# Reading the interface between a minibinder and HPr

One histidine gives HPr its name, and it is the residue that carries the phosphoryl group in the bacterial phosphotransferase system. Our target was this protein, PtsH from Desulfobacterales, and our binder was a helical miniprotein of 72 residues.

The target sequence: MNQERNESMQEVTLIIKNELGLHARCAAMVAKTASKAKGAVFLSASGNTADATDILDMLMLAPHAAQGMEISIAVQEASDAEILEELAALVEDGFGEY

The starting binder: SEIERLRKRLEARVAKRMKRLLREDAEGVLAKVRADPGAASDEAYRRLDRLVRRYVRLYNREAEKIRAALAQ

Computed backbone of the complex, before any changes:
């Protein structure tokens, strides 16, 4: 599974590292960072997509975003590449719960 | 298959209903978490997680009933 960021892509695929997975605190952290984006930000797991600025939308994906599971984060606007990198870092750091 | 499309459609309706009910039950605690995620108490996060787990379990129960019904 490739967790590596693609330089030409507006999307990255990552593995959840923290024991509790994408729970409420993690979703709040994602939403805070995603809200800085100029355009839309999406989080996907197992073929389901959530608005990354919407905590509850993301939390409904939690069963598919447990430790060891794959998620993808995408930004709609190229100008939001830094936001995508920031979000990727959150996941790679296990949301500070690693 | 036609059965798989029906199953997915029925499950999507259940998911939509569960998300609506969760949003209603979580309104107060969600407002607190959104206002200040860094300062929100551990209790607020635990409450939100408990509500989500409840509605995920309800969804799974309904989804299993759908699968069982379509297997007959």
């Amino acid at each position: 599974m490739n967790q590596e960021r693609n330089e030409s892509m507006q999307e990255v695929t990552l593995i959840i590292k923290n024991e509790l997975g994408l729970h409420a605190r993690c979703a709040a952290m994602v939403a805070k960072t995603a809200s800085k984006a100029k355009g839309a930000v999406f989080l996907s797991a197992s073929g389901n997509t959530a608005d990354a600025t919407d905590i509850l939308d993301m939390l409904m994906l939690a069963p598919h975003a447990a430790q060891g599971m794959e998620i993808s984060i995408a930004v709609q606007e190229a100008s939001d590449a830094e936001i995508l990198e920031e979000l990727a870092a959150l996941v790679e750091d296990g949301f500070g719960e690693y | 298959s036609e059965i798989e499309r029906l199953r997915k459609r029925l499950e999507a309706r259940v998911a939509k209903r569960m998300k609506r009910l969760l949003r209603e039950d979580a309104e107060g605690v969600l407002a607190k978490v959104r206002a200040d995620p860094g300062a929100a108490s551990d209790e607020a996060y635990r409450r939100l997680d408990r509500l989500v787990r409840r509605y995920v379990r309800l969804y799974n129960r309904e989804a299993e009933k759908i699968r069982a019904a379509l297997a007959q």

Every structure and outcome here was computed rather than measured, and real binding may differ.

In the starting model, the target's His23 sat in a loop just ahead of a helix bearing Ala24, Arg25 and Ala28. The binder's second helix lay across this region and extended to the target's Leu59 and Pro63. Its first helix covered the target's hydrophobic Ile55, Leu56 and Met60, with salt bridges to nearby Asp54 and Asp57. Each variant was made from, and compared with, the best design so far, which we will call the current lead.

## 1. D49S

The binder carrying D49S was predicted to underperform the current lead. Asp49, on the binder's second helix, had hydrogen-bonded to the target's His23 and to the backbone of Ala24. Serine only grazed Ala24. It can form hydrogen bonds too, but it was probably too short to reach these partners.

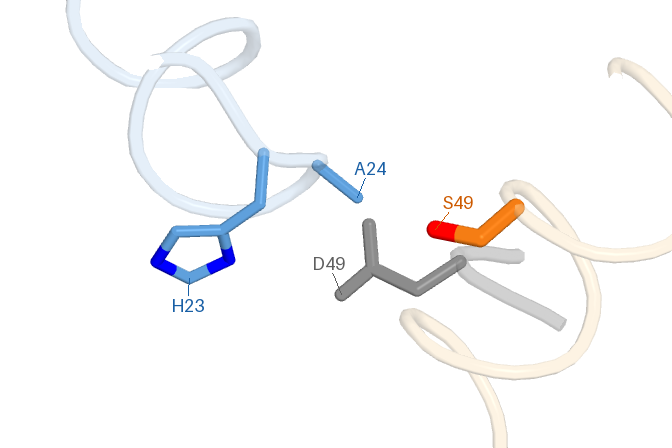
D49S beside the target's His23 and Ala24, with the old side chain in gray, the new one in orange and target residues in blue. Each close-up shows one of several predicted models, with close polar atoms joined by dashes; the text goes by what most predictions agree on, which may be fewer bonds.

## 2. Y45W

With Y45W, predicted binding was on par with the current lead. Tyr45, on the binder's second helix, had rested against the target's Ala24, Arg25 and Ala28, and tryptophan covered the same residues. The larger ring apparently found nothing more to grip, and tyrosine stayed.

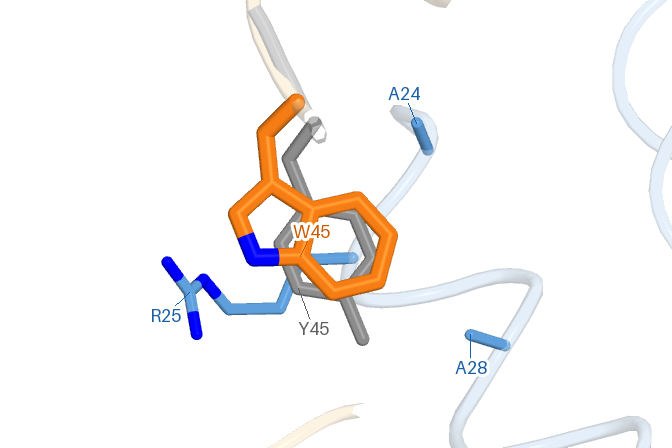
Y45W with the target's Ala24, Arg25 and Ala28.

## 3. V52A

Next came V52A, which greatly enhanced predicted binding. Valine, on the binder's second helix, had packed against the target's Leu59, and alanine did so too, while the binder's Leu30 lost touch with the target's Ile55.

Those contacts alone do not explain the gain. One possibility is that branched valine crowded a tight spot, whereas alanine, which also favors helices, fitted more easily. This variant became the current lead.

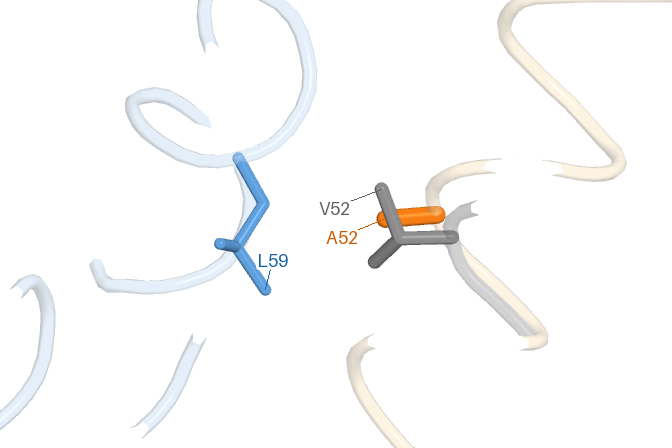
V52A beside the target's Leu59.

## 4. K8A/V56P

For K8A/V56P, modelled affinity moved sharply downward. Binder position 8, on the first helix, had no lasting target contact in either form. On the second helix, Val56 had lain against the target's Met60 and Pro63, and proline held neither.

Proline lacks the backbone hydrogen that a helix uses for bonding, which makes it the likelier culprit, although the mutations were not tested separately.

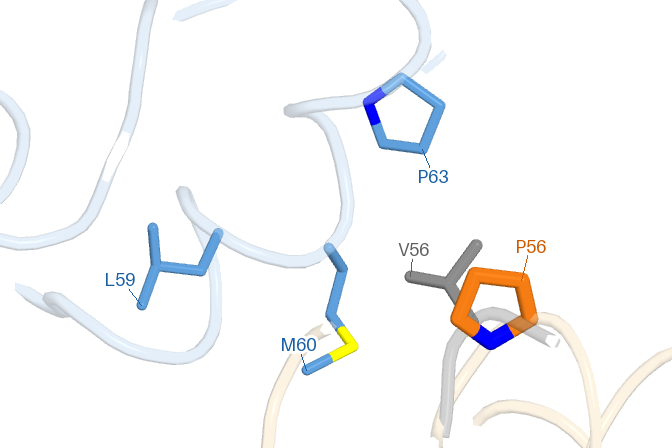
V56P with the target's Leu59, Met60 and Pro63.

## 5. D49Q

Carrying D49Q, the binder roughly matched the current lead in predicted binding. Like aspartate, glutamine touched the target's His23 and hydrogen-bonded to the backbone of Ala24. Recall that serine had lost that bond. Together, these variants suggest that reaching the backbone with a polar group mattered more than having a negative charge. Asp49 was retained.

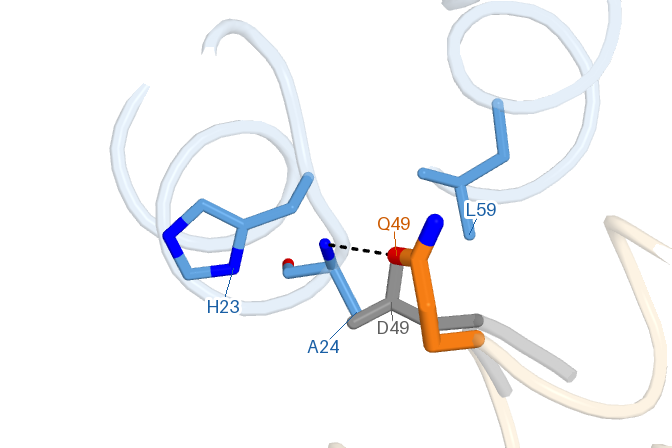
D49Q with the target's His23, Ala24 and Leu59.

## 6. K19L/A26W

K19L/A26W gave a binder expected to be far looser than the current lead. On the first helix, Lys19 had formed a salt bridge with the target's Asp57, and Ala26 had sat against the target's Leu56.

The variant could not be placed reliably on the target, so we have no new contacts to read. Losing the charge pair, forcing a large ring into a small space, or both could have been responsible.

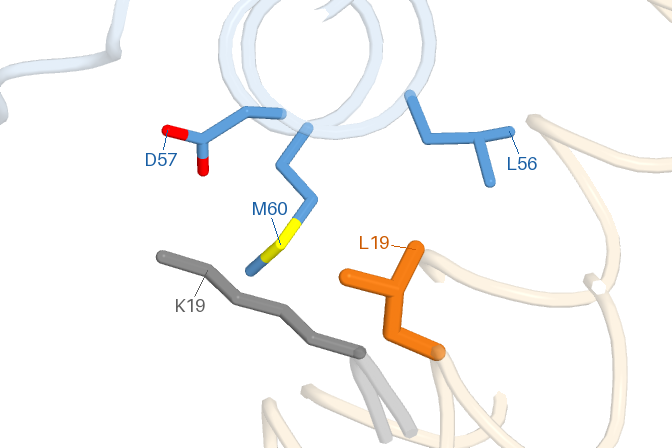
K19L with the target's Leu56, Asp57 and Met60.

## 7. Y55M

When Y55M was examined, computed binding was diminished. Tyr55, on the binder's second helix, had pressed against the target's Met60, which the new methionine only brushed. The binder's Leu22 also lost that partner, amid other shifts across the interface. A broad aromatic face may have supported the target's flexible side chain better than another flexible chain could.

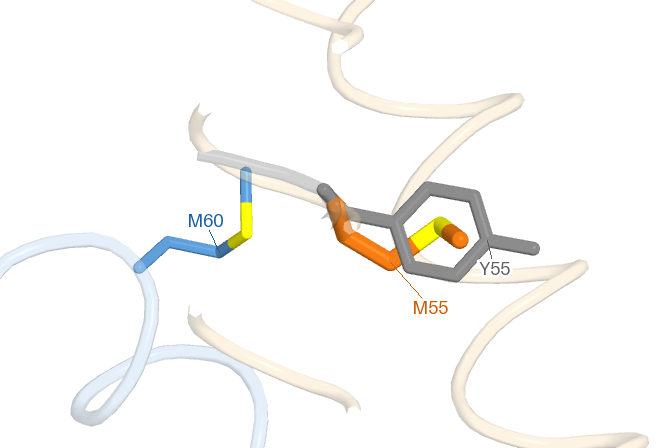
Y55M beside the target's Met60.

## 8. A15M

With A15M, predicted affinity went upward. Alanine, on the binder's first helix, had made no lasting contact, but methionine reached the target's Met60. Elsewhere, the binder's Leu30 regained the target's Ile55, and its Tyr45 let go of the target's Ala28.

The longer side chain plausibly helped by burying more hydrophobic surface. A15M joined V52A in the current lead.

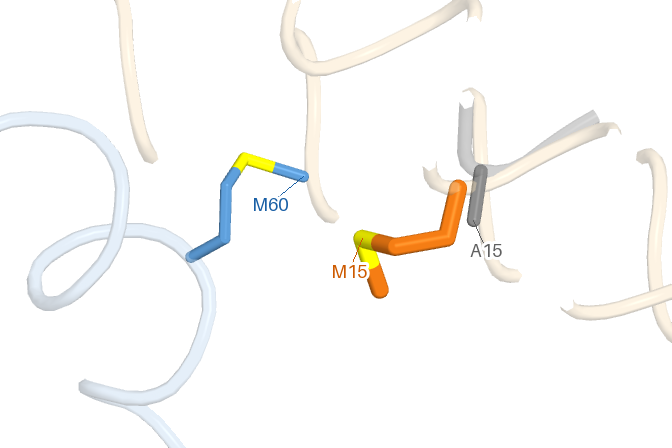
A15M beside the target's Met60.

## 9. L30K

The binder bearing L30K fell short of the current lead in modelled binding. Leu30, on its first helix, had spanned the target's Ile55 and Leu56, whereas lysine kept only Leu56. The binder's Leu48 also came away from the target's Ala24. Lysine's hydrocarbon stem can do some packing, but its charged tip probably suited this oily patch poorly.

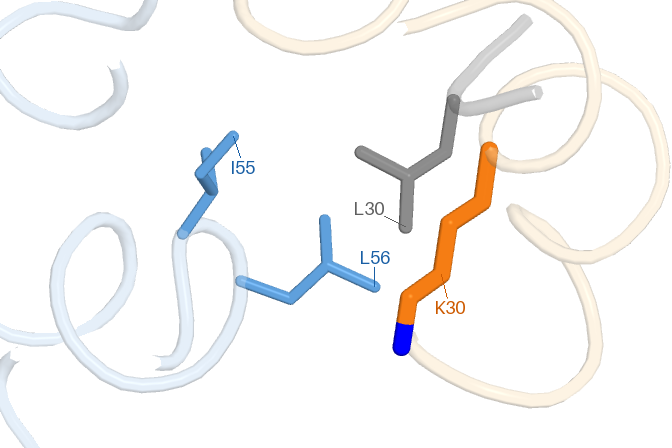
L30K with the target's Ile55 and Leu56.

## 10. L51I/N60M

L51I/N60M was expected to bind about as tightly as the current lead. Both mutations lay on the binder's second helix. Position 51 had no persistent target contact before or after, while the new methionine met the target's Pro63, which asparagine had not held. An added contact, then, need not bring an advantage, and neither mutation was kept.

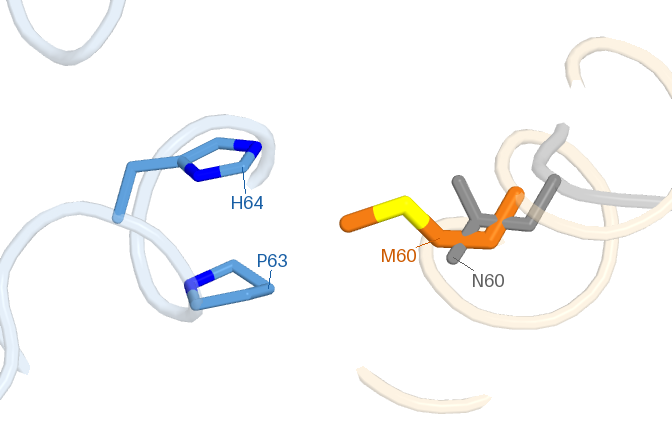
The binder's N60M with the target's Pro63 and His64.

## 11. R47E

Then came R47E, which left predicted binding essentially unaffected. Neither arginine nor glutamate at this second-helix position engaged the target consistently, which probably explains why even a charge reversal was tolerated. The current lead stood.

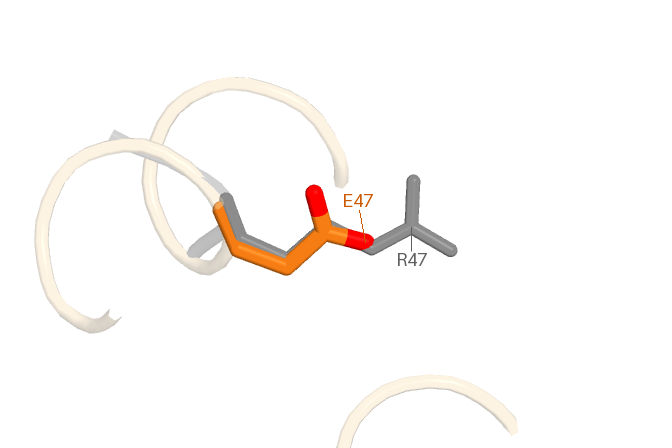
R47E on the binder, with no target residue close enough to be drawn.

## 12. D42N/Y55E

For D42N/Y55E, computed affinity dropped steeply. On the binder's second helix, position 42 had no stable target contact in either form. Glutamate at position 55 still lay against the target's Met60, while the binder's Lys19 lost its packing against the target's Asp57.

Trading a ring for a carboxylate beside a hydrophobic residue could be costly, in keeping with Y55M, but we cannot exclude a contribution from D42N.

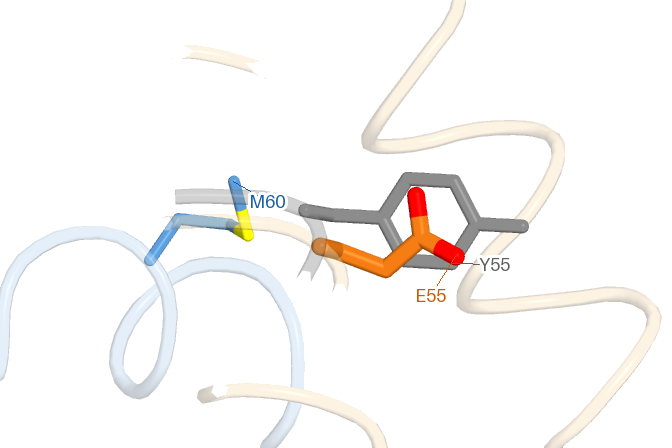
Y55E beside the target's Met60.

## 13. A26I/A52G

With A26I/A52G, the binder was predicted to trail the current lead by a wide margin. Isoleucine at binder position 26 still touched the target's Leu56, but glycine at position 52 lost alanine's contact with the target's Leu59.

Either mutation could have hurt. Isoleucine may have crowded a close approach, while glycine offers no side chain for packing and tends to destabilize helices.

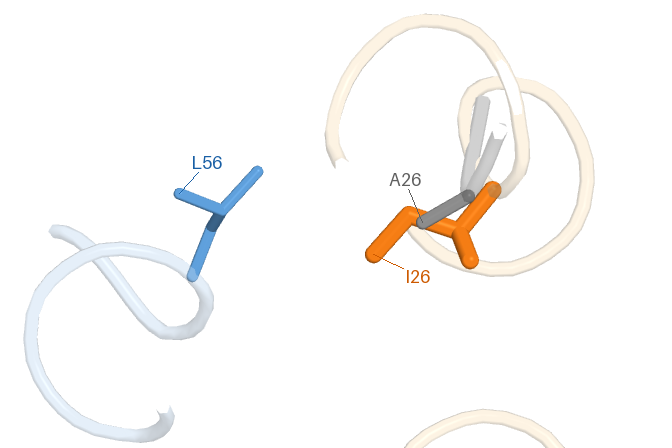
A26I beside the target's Leu56.

## 14. Y45A

Y45A came out about level with the current lead in predicted affinity. Tyrosine had covered the target's Ala24 and Arg25, and alanine scarcely reached them. Meanwhile, the binder's Leu48 picked up the target's Leu56 and Leu59.

Perhaps that repacking compensated, or perhaps the ring had contributed little, which would also fit the tryptophan result. Tyr45 remained.

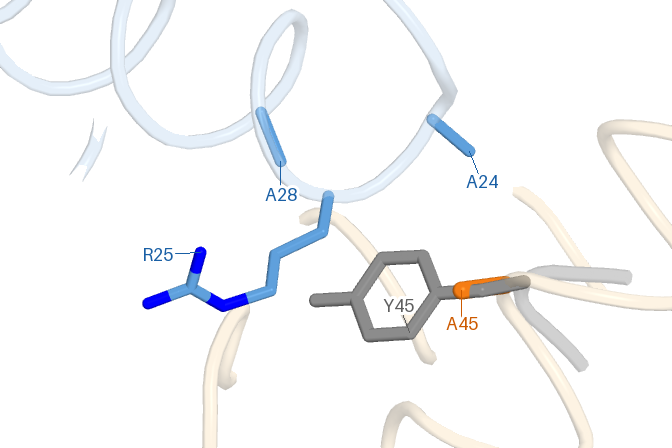
Y45A with the target's Ala24, Arg25 and Ala28.

## 15. R34L/R54K

When R34L/R54K was tried, modelled binding was enhanced. Neither binder arginine had held a lasting target contact. Leu34, on the first helix, now skimmed the target's Ile55, while Lys54, on the second, stayed unengaged. The binder's Tyr45 also recovered the target's Ala28.

Leucine may have suited the rim of the hydrophobic patch, but such small shifts do not clearly explain the gain or assign it to either mutation. Both were carried into the current lead.

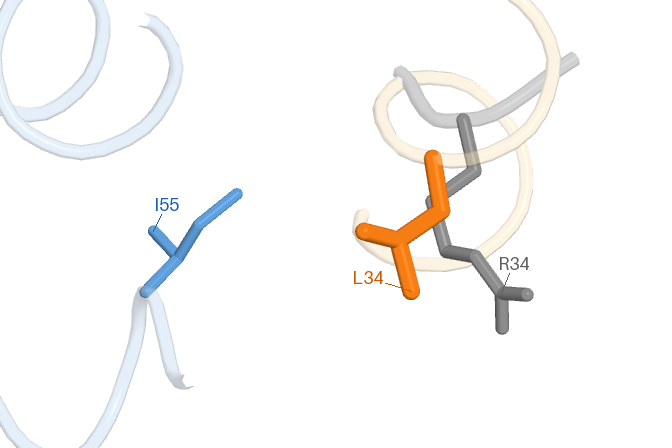
R34L beside the target's Ile55.

## 16. K8R/Y45F

With K8R/Y45F, expected affinity showed no clear movement. Binder position 8 remained outside the interface, and phenylalanine lay on the target's Ala24, Arg25 and Ala28 just as tyrosine had. The hydroxyl therefore seemed dispensable, consistent with the other mutations at position 45. The pair was not adopted.

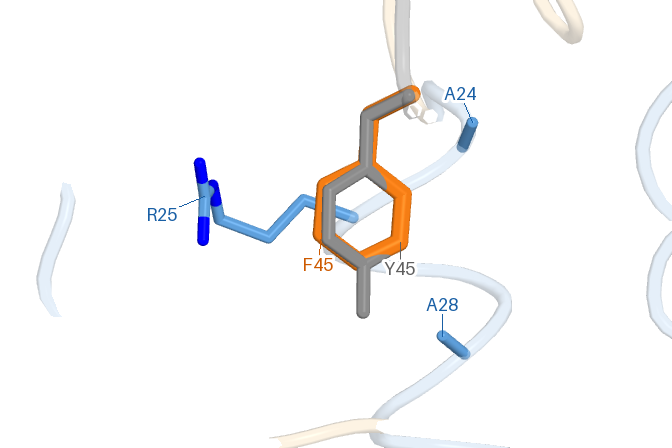
Y45F with the target's Ala24, Arg25 and Ala28.

## 17. L30G/D42W

The binder carrying L30G/D42W underperformed the current lead in predicted binding. Where Leu30 had covered the target's Ile55 and Leu56, glycine made only glancing contact with Ile55. The binder's Asp42 had by now formed a salt bridge with the target's Arg25, and tryptophan put no lasting contact in its place. Hydrophobic packing and a charge pair disappeared together, so either loss may have mattered.

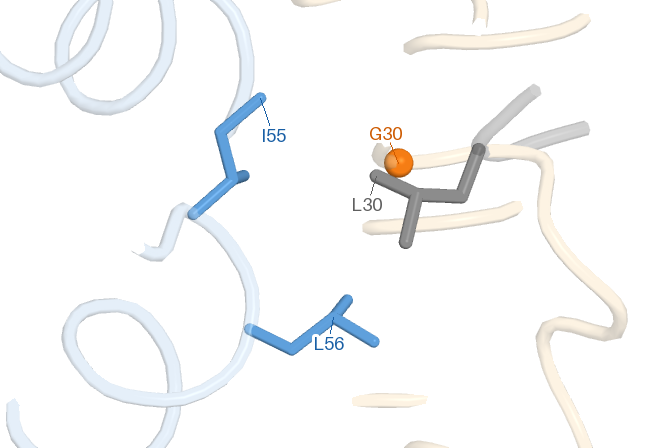
L30G with the target's Ile55 and Leu56.

## 18. M15W

M15W gave a binder modelled as comparable to the current lead. Tryptophan kept methionine's contact with the target's Met60 and extended to neighboring Leu61, but the binder's Tyr55 lost its own hold on Met60. The gain and loss may have cancelled, and Met15 stayed.

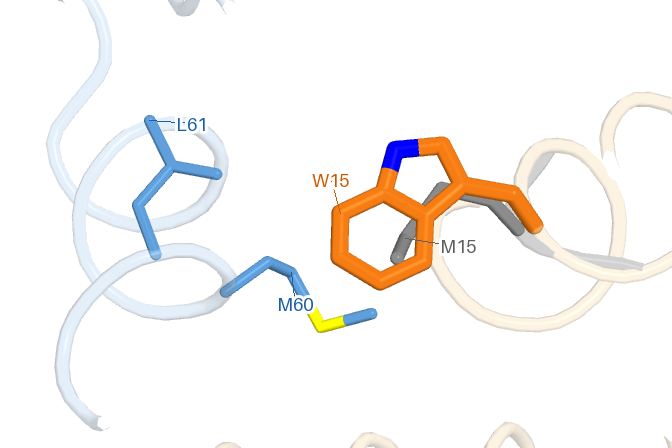
M15W with the target's Met60 and Leu61.

## 19. A26L/D42W

When A26L/D42W was examined, predicted binding was greatly diminished. Although larger than alanine, leucine at binder position 26 hardly touched the target's Leu56, and the binder's Leu30 lost both Ile55 and Leu56. At binder position 42, tryptophan replaced the salt bridge with packing against the target's His23 and Arg25.

Extra bulk at position 26 may have levered the first helix away, though this pair cannot establish that.

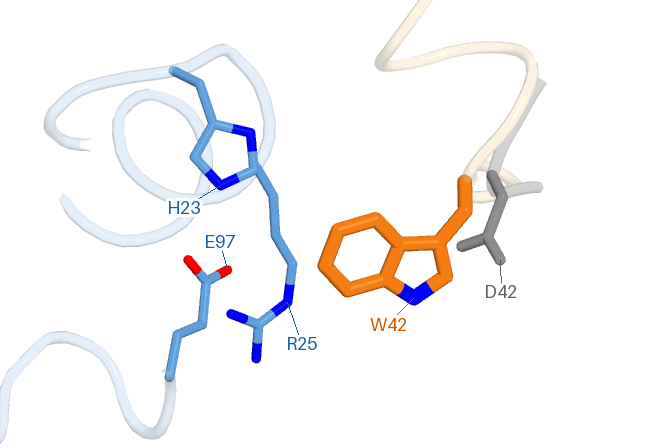
D42W with the target's His23, Arg25 and Glu97.

## What this target wants from a binder

The best design overall was variant 15, which carried A15M/R34L/V52A/R54K and was predicted to bind far better than the starting binder.

Its sequence: SEIERLRKRLEARVMKRMKRLLREDAEGVLAKVLADPGAASDEAYRRLDRLARKYVRLYNREAEKIRAALAQ

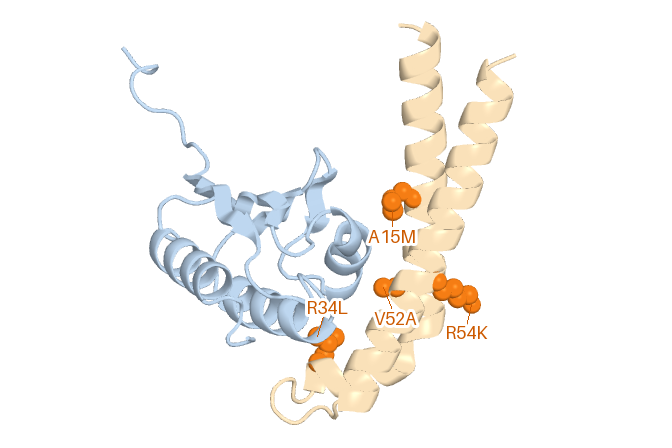
The final complex, with the target in pale blue, the binder in pale orange and side chains that differ from the start as orange spheres.

So what did the predictions favor? First, they favored a close hydrophobic fit over the target's Ile55, Leu56, Leu59 and Met60. On the binder, that meant alanine at position 52, leucine at 30, a large hydrophobic residue at 15 and tyrosine at 55, supported by Leu22, Ala26 and Val56. Leu34 and Lys54 helped as a pair.

Second, the favored designs kept polar partners around that patch. Binder position 49 did best with aspartate or glutamate, both able to hydrogen-bond to the backbone of the target's Ala24. The binder's Lys19, Arg23 and Asp42 paired with the target's Asp57, Asp54 and Arg25, respectively, although no variant isolated those bridges. Binder positions 45 and 47 were forgiving.

Finally, the predictions argued against serine at binder position 49, lysine at 30, valine at 52 and methionine at 55. With less certainty, because the mutations came in pairs, they also argued against bulk at 26, glutamate at 55, and glycine or proline where the binder's helices met the target.